Minibinder variants against a Sulfurimonas redoxin family protein

The target is a redoxin family protein from Sulfurimonas: MLKKSILFISILSALTFQACSNDENKDISSSVNDMVSANEYLLTGLDSKQYVVKKKDNGFILEGAKGKVVIFDIFATWCPPCKAAATHLSSLQEKYKDDLIIIGITIEDKILNDKLLDFRKEYTANYTLVNSDQNRRLTNAIAFELKLGDRYPIPTMAMYKDGVLINHFIGATEEEFIDSDIKRALGK

The starting minibinder: MDRVVEVRQYEVDGLGFLVLYYSDGKRSVQMLPPPDVEDPEAAAERAYEKLMVQVREEEAAEAQ

Co-folded model of the target and the binder:
């Protein structure tokens, strides 16, 4: 029935209202506790170190990174623009040391750590690289909040401070553009 | 994107790419991941090489 469907489409605004007002963390408050994994992402570094990312509102908080700039680099080891970007990210990581945390998140399923180690060595990716079953959940969530679509482009870098999005960057973006936003976020 | 002034989308050998142009006249490249999960590396390298030939030819023509 077309007119009922049209009315239900109009009430889709009410559905989004219901989702916003009722089905936030509160409607599934036990589900929020039971769904800690839905809003939390456990990532494993190449050195077996664990990284916990928590989604809050539209942003993502890396545990232990209070006051630091965090860059999530969404990439793949086979991606030619990703290879070109790696040295720039490494330069920034060295420049800012402990004030900046770059986490490279591969979108590749079933990739061996040795492949990521080879990528780091060959393309000078001297920052944290993570390989975990949670990688794609996190990259999909970041891309969703950035409105990049289902087949989001790579590389994409998303920059946060204390869970608040500063900016996102596309491709082998010029180091100075990324650097400018890092400086501003750190108050320099 | 405050620093990006133009985005061009390409398809080369069935692979999608984005080329971004910045206010300082520089560019960067992103690619759209292919839908298939086979070994994409050789295909991506070939397509990227063809893309960059096309991009450079367009830039040269626009500079004329």
């Amino acid at each position: 029935m077309l007119k009922k469907s049209i009315l239900f489409i109009s009430i889709l605004s009410a559905l989004t209202f219901q989702a916003c007002s009722n089905d936030e963390n509160k409607d599934i408050s036990s589900s929020v506790n039971d769904m800690v994994s839905a809003n939390e992402y456990l990532l494993t570094g190449l050195d077996s170190k664990q990284y916990v990312v928590k989604k809050k509102d539209n942003g993502f908080i890396l545990e232990g990174a209070k006051g630091k700039v965090v860059i999530f680099d969404i990439f793949a080891t086979w991606c030619p623009p990703c290879k070109a970007a790696a040295t720039h990210l490494s330069s920034l990581q060295e420049k800012y040391k402990d004030d900046l945390i770059i986490i490279g998140i591969t979108i590749e399923d079933k990739i061996l750590n040795d492949k990521l180690l080879d990528f780091r060595k060959e393309y000078t990716a001297n920052y944290t690289l993570v390989n975990s079953d949670q990688n794609r959940r996190l990259t999909n969530a970041i891309a969703f909040e950035l409105k990049l679509g289902d087949r989001y482009p790579i590389p994409t870098m998303a920059m946060y401070k204390d869970g608040v999005l500063i900016n996102h960057f596309i491709g082998a973006t010029e180091e100075e553009f990324i650097d400018s936003d890092i400086k501003r976020a750190l108050g320099k | 994107m405050d620093r990006v002034v133009e985005v061009r989308q390409y398809e080369v050998d069935g692979l999608g790419f984005l080329v971004l142009y910045y206010s300082d006249g520089k560019r960067s490249v992103q690619m759209l991941p292919p839908p298939d999960v086979e070994d994409p590396e050789a295909a991506a390298e070939r397509a990227y090489e063809k893309l960059m030939v096309q991009v450079r030819e367009e830039e040269a023509a626009e500079a004329q």

Nothing here is measured experimentally; the structures and the effects on binding are all computational predictions.

What does A44W do to the starting binder? The mutant comes out behind in the prediction, so the start remains the reference, the best design so far. A44, in the binder's helix, rests against target W78 and P80. With tryptophan there, the binder cannot be placed reliably, which suggests too little room for a large ring.

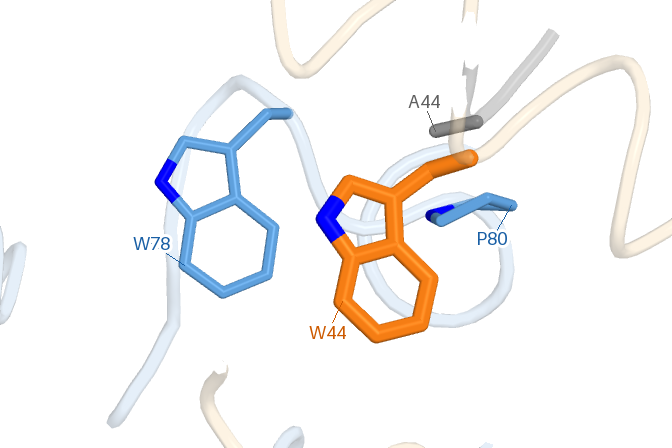
A44W beside target W78 and P80, with the old side chain in gray, the new one in orange and target residues in blue. Each close-up shows one of several predicted models, with close polar atoms joined by dashes; the text goes by what most predictions agree on, which may be fewer bonds.

How does V37N fare? The modelled interaction gets much stronger, and this mutant becomes the reference. V37, in a binder loop, has no lasting contact with the target. Asparagine hydrogen-bonds to target D109, R136 and the backbone of I107, and also leans on R136. Its amide can both donate and accept hydrogen bonds, which probably suits this polar patch.

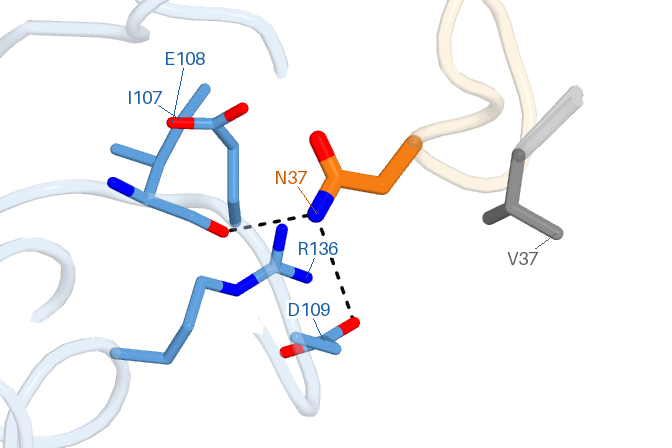
V37N with target I107, E108, D109 and R136, the old binder laid onto the new pose.

What about D39A, in the same loop? The prediction is essentially unchanged, and the mutation is not kept. Binder D39 touches target W78 and forms a salt bridge with K115, but lies near the negatively charged E108. Alanine keeps the W78 contact, and losing an attraction together with a repulsion may even out.

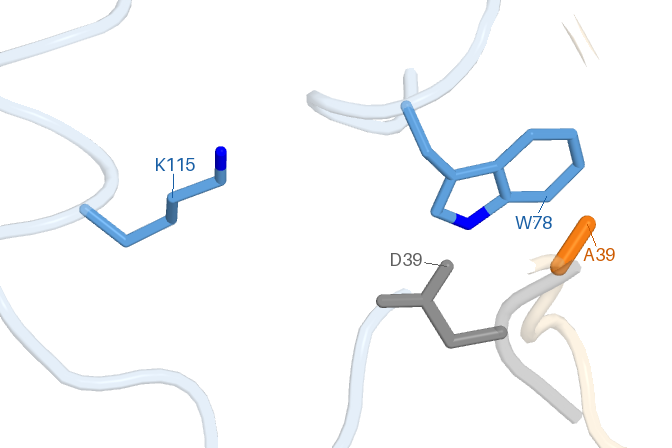
D39A with target W78 and K115.

What happens when Q9Y, Y21R and P40D come together? This mutant falls far behind the reference in the prediction. In the binder's strands, position 9 loses a backbone hydrogen bond with target S5, while position 21 has no stable contact before or after. Loop position 40 loses its contact with target W78, and binder N37 loses its bonds to target I107 and D109. No single mutation can be blamed.

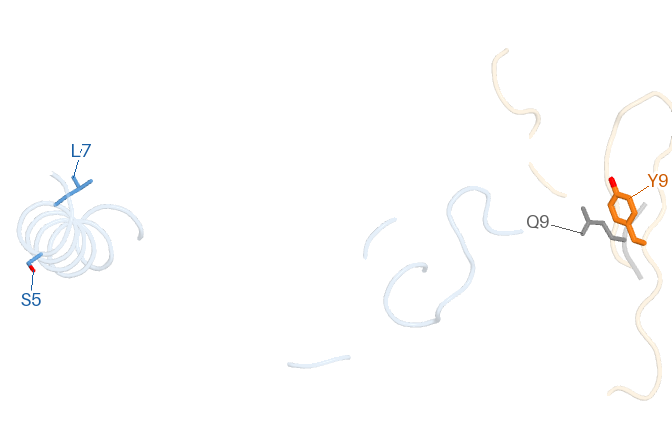
Q9Y with target S5 and L7.

Where do S28I, N37Y and K50Y leave the design? The modelled interaction gets much weaker. On the binder's third strand, I28 trades serine's hydrogen bond to the target I170 backbone for contact with I170, G171, T173 and E174. Helix position 50 stays out of the interface. Binder Y37 keeps none of asparagine's hydrogen bonds, a plausible cause that this combination cannot isolate.

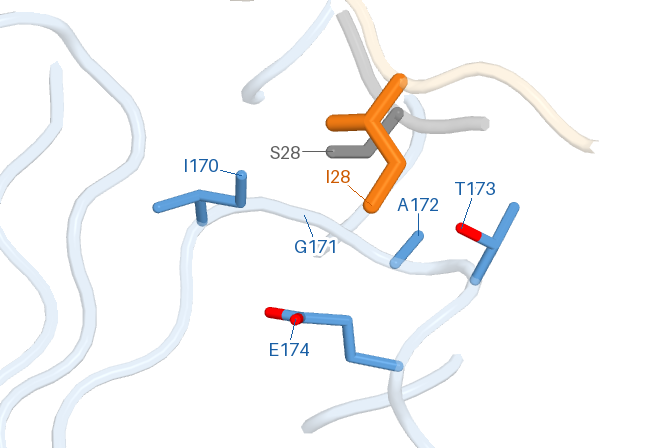
S28I with target I170, G171, A172, T173 and E174.

How does A44F compare with the reference? It comes out far behind in the prediction. Binder A44 sits against target P80, and phenylalanine leaves no trustworthy model of the complex. Tryptophan does the same, so this face of the helix probably lies too close to the target for an aromatic side chain.

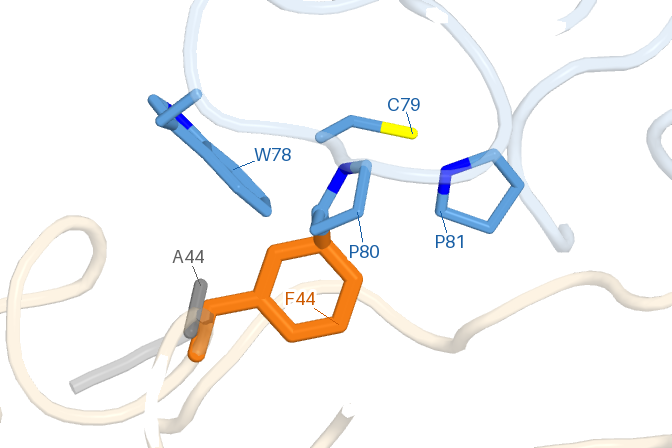
A44F with target W78, C79, P80 and P81.

What is the effect of the loop mutations P33L, N37E and P40F? Together they greatly weaken the modelled interaction, and the binder sits differently. Its L33 loses proline's contact with target I107 and the backbone hydrogen bond to R151. Binder E37 exchanges asparagine's bonds for contact with target E108 and a bond to the D109 backbone, while F40 still meets target W78. Replacing two prolines may loosen the loop, though the effects cannot be separated.

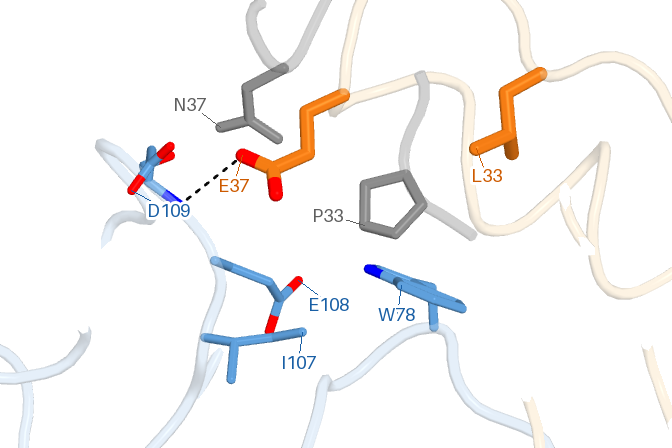
N37E and P33L with target W78, I107, E108 and D109, the old binder laid onto the new pose.

How do V7E, D24K and E45N turn out? The prediction puts this mutant far behind. Binder K24 removes a loop's negative charge from near target E176, and strand position 7 loses only a faint contact. In the helix, N45 replaces a salt bridge to target K83 with a hydrogen bond and leaves P80. Binder N37 also loses its bond to target I107. Such losses may outweigh any relief from repulsion.

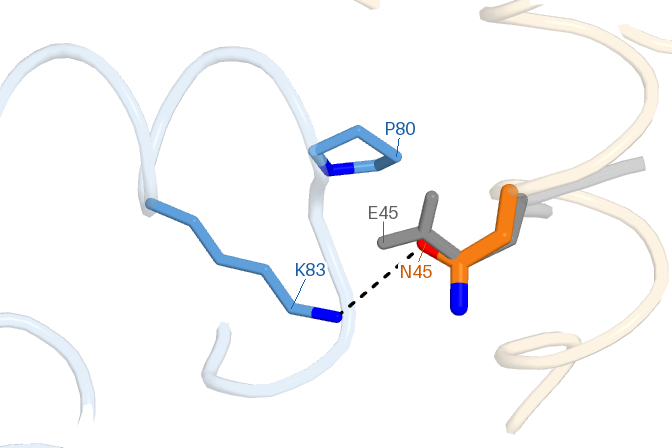
E45N with target P80 and K83.

Does E11D make a difference? The mutant is about level in the prediction, and the reference stays. E11, on the binder's first strand, only grazes target M1, L2 and K3. The shorter aspartate keeps the charge and makes no regular contact, so little seems to be at stake here.

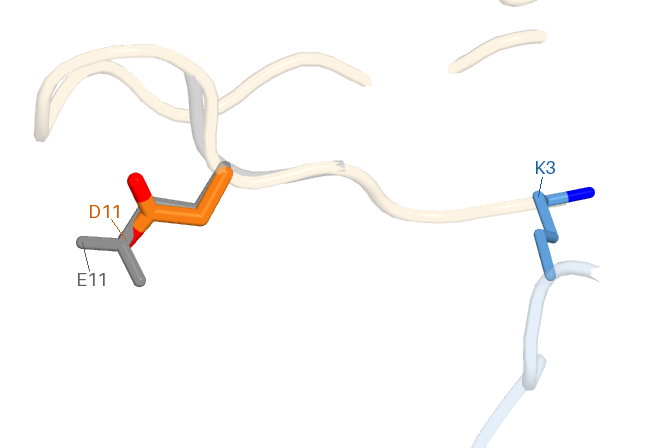
E11D with target K3.

What follows from P35D? The modelled interaction becomes much weaker. Binder P35 only brushes target R151, whereas aspartate forms a salt bridge with it. However, binder L32 loses its contact with R151, and binder N37 its bond to the target I107 backbone. Proline may support a loop shape that is worth more than the new charge pair.

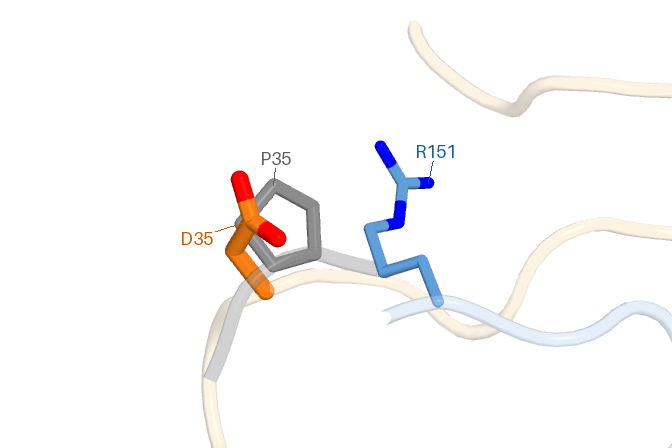
P35D with target R151.

How does a mutant carrying Q30H, P35A and D39A do? It comes out behind in the prediction, and the binder shifts. On the third strand, H30 retains glutamine's contacts with target P153, I170 and G171 but not I154. Binder A35 loses a light touch on target R151, and binder Y22 leaves target F177. Since D39A alone is neutral, the other mutations or the combination are the likelier cause.

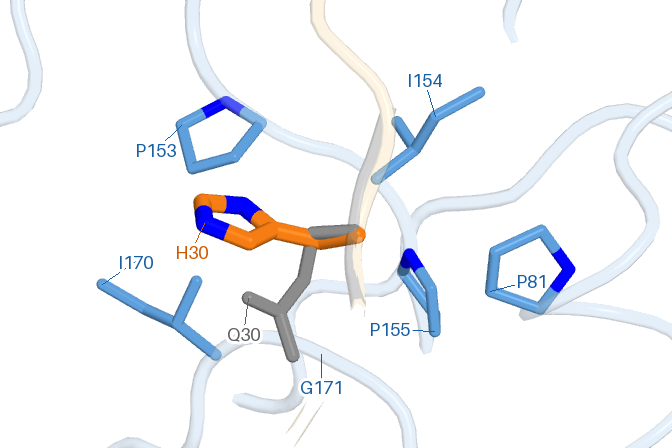
Q30H with target P81, P153, I154, P155, I170 and G171.

What does P33W do? It drops the design far behind in the prediction. Binder P33 lies against target I107, with its backbone hydrogen-bonded to R151. The tryptophan mutant has no dependable placement, so its contacts cannot be read. Excess bulk and the loss of proline's rigidity are both possible reasons.

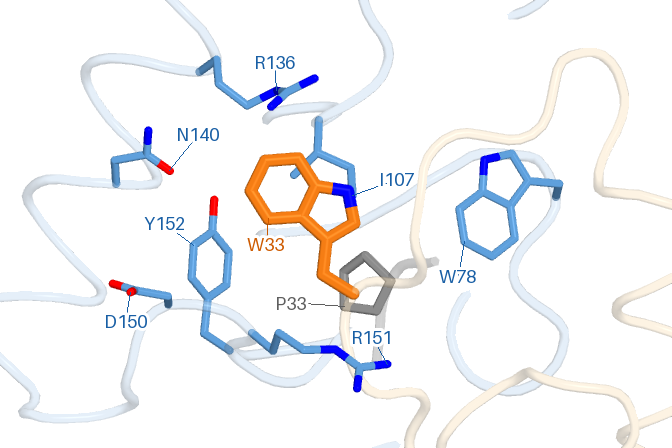
P33W with target W78, I107, R136, N140, D150, R151 and Y152.

How does N37R fare? The modelled interaction weakens sharply. Where the binder's asparagine bonds to target I107, D109 and R136, arginine merely skims D109, despite their opposite charges. Alongside the valine, tyrosine and glutamate variants, this suggests that the site prefers a short, neutral, polar side chain.

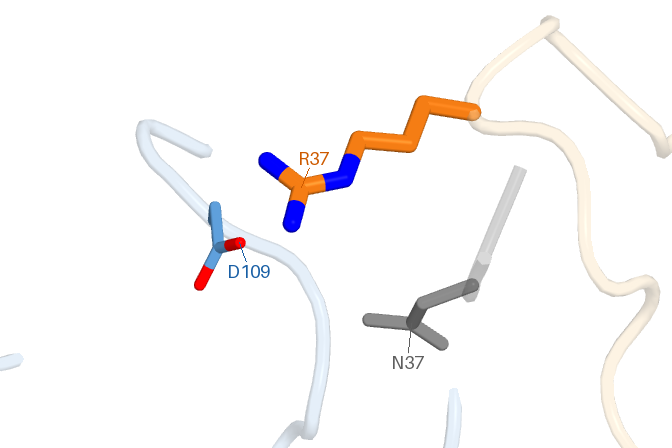
N37R with target D109, the old binder laid onto the new pose.

What comes of combining L20E, P33I and Q54F? The mutant trails the reference in the prediction. Binder I33 preserves the contacts with target I107 and R151 and adds a backbone hydrogen bond with Y152, while helix position 54 still touches target L2. On the second strand, E20 loses leucine's contact with target I170. A charge beside that nonpolar residue may be costly, but L20E is not tested alone.

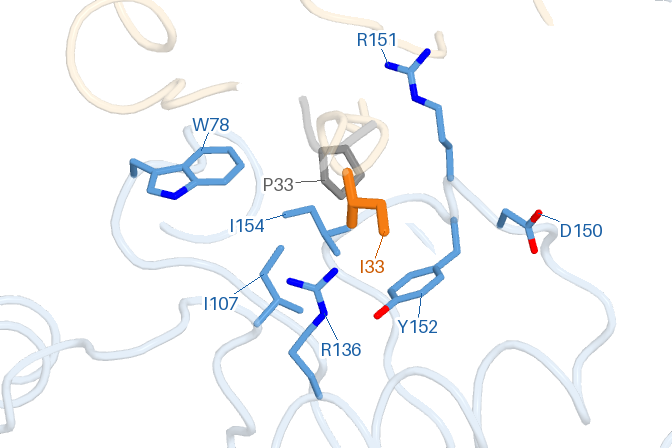
P33I with target W78, I107, R136, D150, R151, Y152 and I154.

What about L18V, on the second strand? It comes out ahead in the prediction and becomes the reference, carrying V37N with it. Binder L18 rests on target P153, whereas the smaller valine has no persistent contact. Elsewhere, binder P35 settles against target R151, and binder S28 loses its bond to target I170. These contacts do not readily explain the gain.

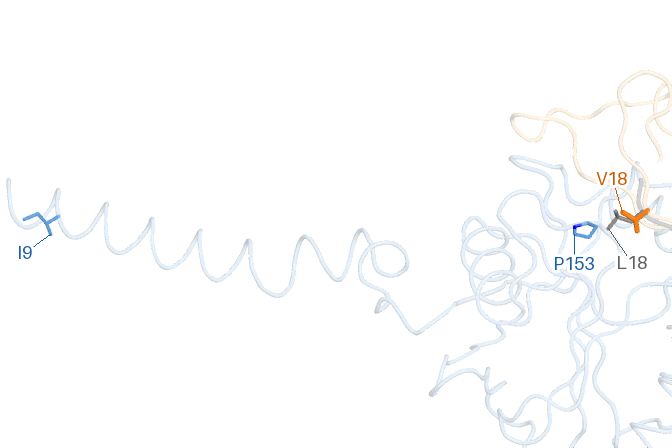
L18V with target I9 and P153.

How do D2P, Q30A and D39A perform together? The modelled interaction gets stronger, and all three pass into the reference. Near the binder's N-terminus, P2 gains a contact with target F177. Binder A30 gives up glutamine's hydrogen bond to the target P155 backbone and touches that area only lightly, while binder S28 and V29 gain bonds to the backbone of target I170 and A172. Binder A39 still meets target W78. A smaller residue at 30 may let the strand settle closer, but the credit cannot be divided.

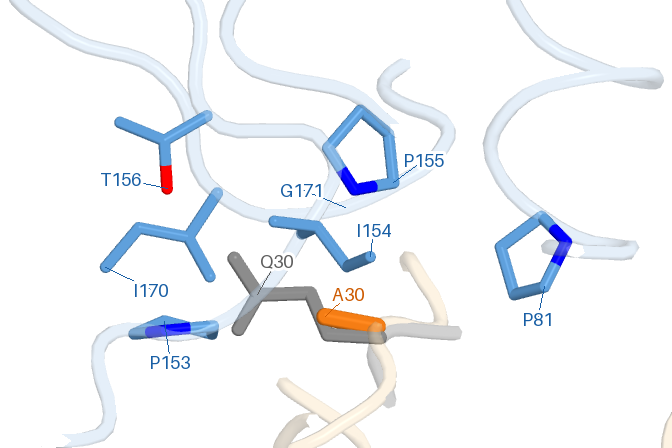
Q30A with target P81, P153, I154, P155, T156, I170 and G171.

What is the effect of Y48F? The modelled interaction stays about the same, and the reference keeps its tyrosine. At this position in the binder's helix, either ring lies against target P80 and P81, so the hydroxyl appears to add little.

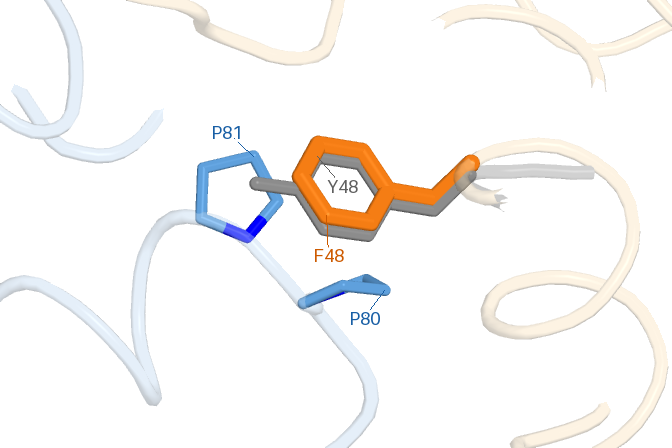
Y48F with target P80 and P81.

Which design is best overall? The one carrying D2P, L18V, Q30A, V37N and D39A, which comes out far ahead of the start in the prediction and has a confidently modelled interface.

Its sequence is: MPRVVEVRQYEVDGLGFVVLYYSDGKRSVAMLPPPDNEAPEAAAERAYEKLMVQVREEEAAEAQ

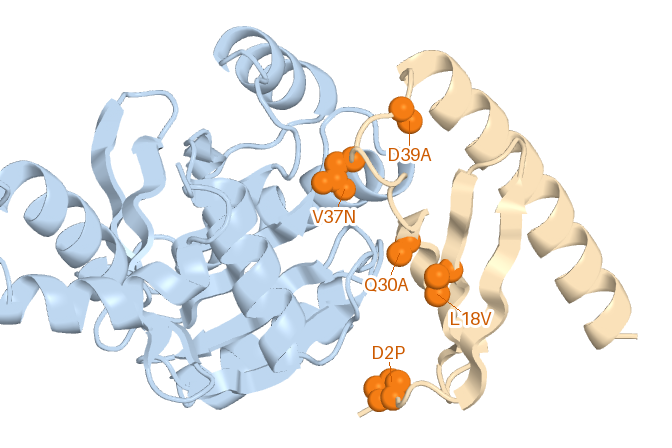
The whole final complex, with the target in pale blue, the binder in pale orange and the side chains that differ from the start as orange spheres.

What does this target want from a binder? The predictions favor a third strand that hydrogen-bonds to the target backbone, through binder S28, V29 and M31 to target I170, A172 and I154. Nonpolar and aromatic side chains surround it: binder M31 on target W78, C79 and P81, L20 on target I170, and P2 and Y22 on target F177. Valine is favored over leucine at binder position 18, and alanine works at 30, at least with its companion mutations.

In the binder's loop, the predictions favor prolines at 33 and 35 and, above all, asparagine at 37. Its exact partners are less certain, since in the final model it touches target I107 and bonds to W78 through its backbone, without the earlier bonds to D109 and R136. In the helix, they favor a small residue at 44 and an aromatic ring at 48 against target P80, with binder E41 and E45 pairing with target K83.

The predictions argue against aromatic bulk at binder position 44, tryptophan at 33, aspartate at 35 and arginine at 37. Charge at 20 and the loss of P40 or E45 also look unfavorable, though that evidence comes only from combined mutations.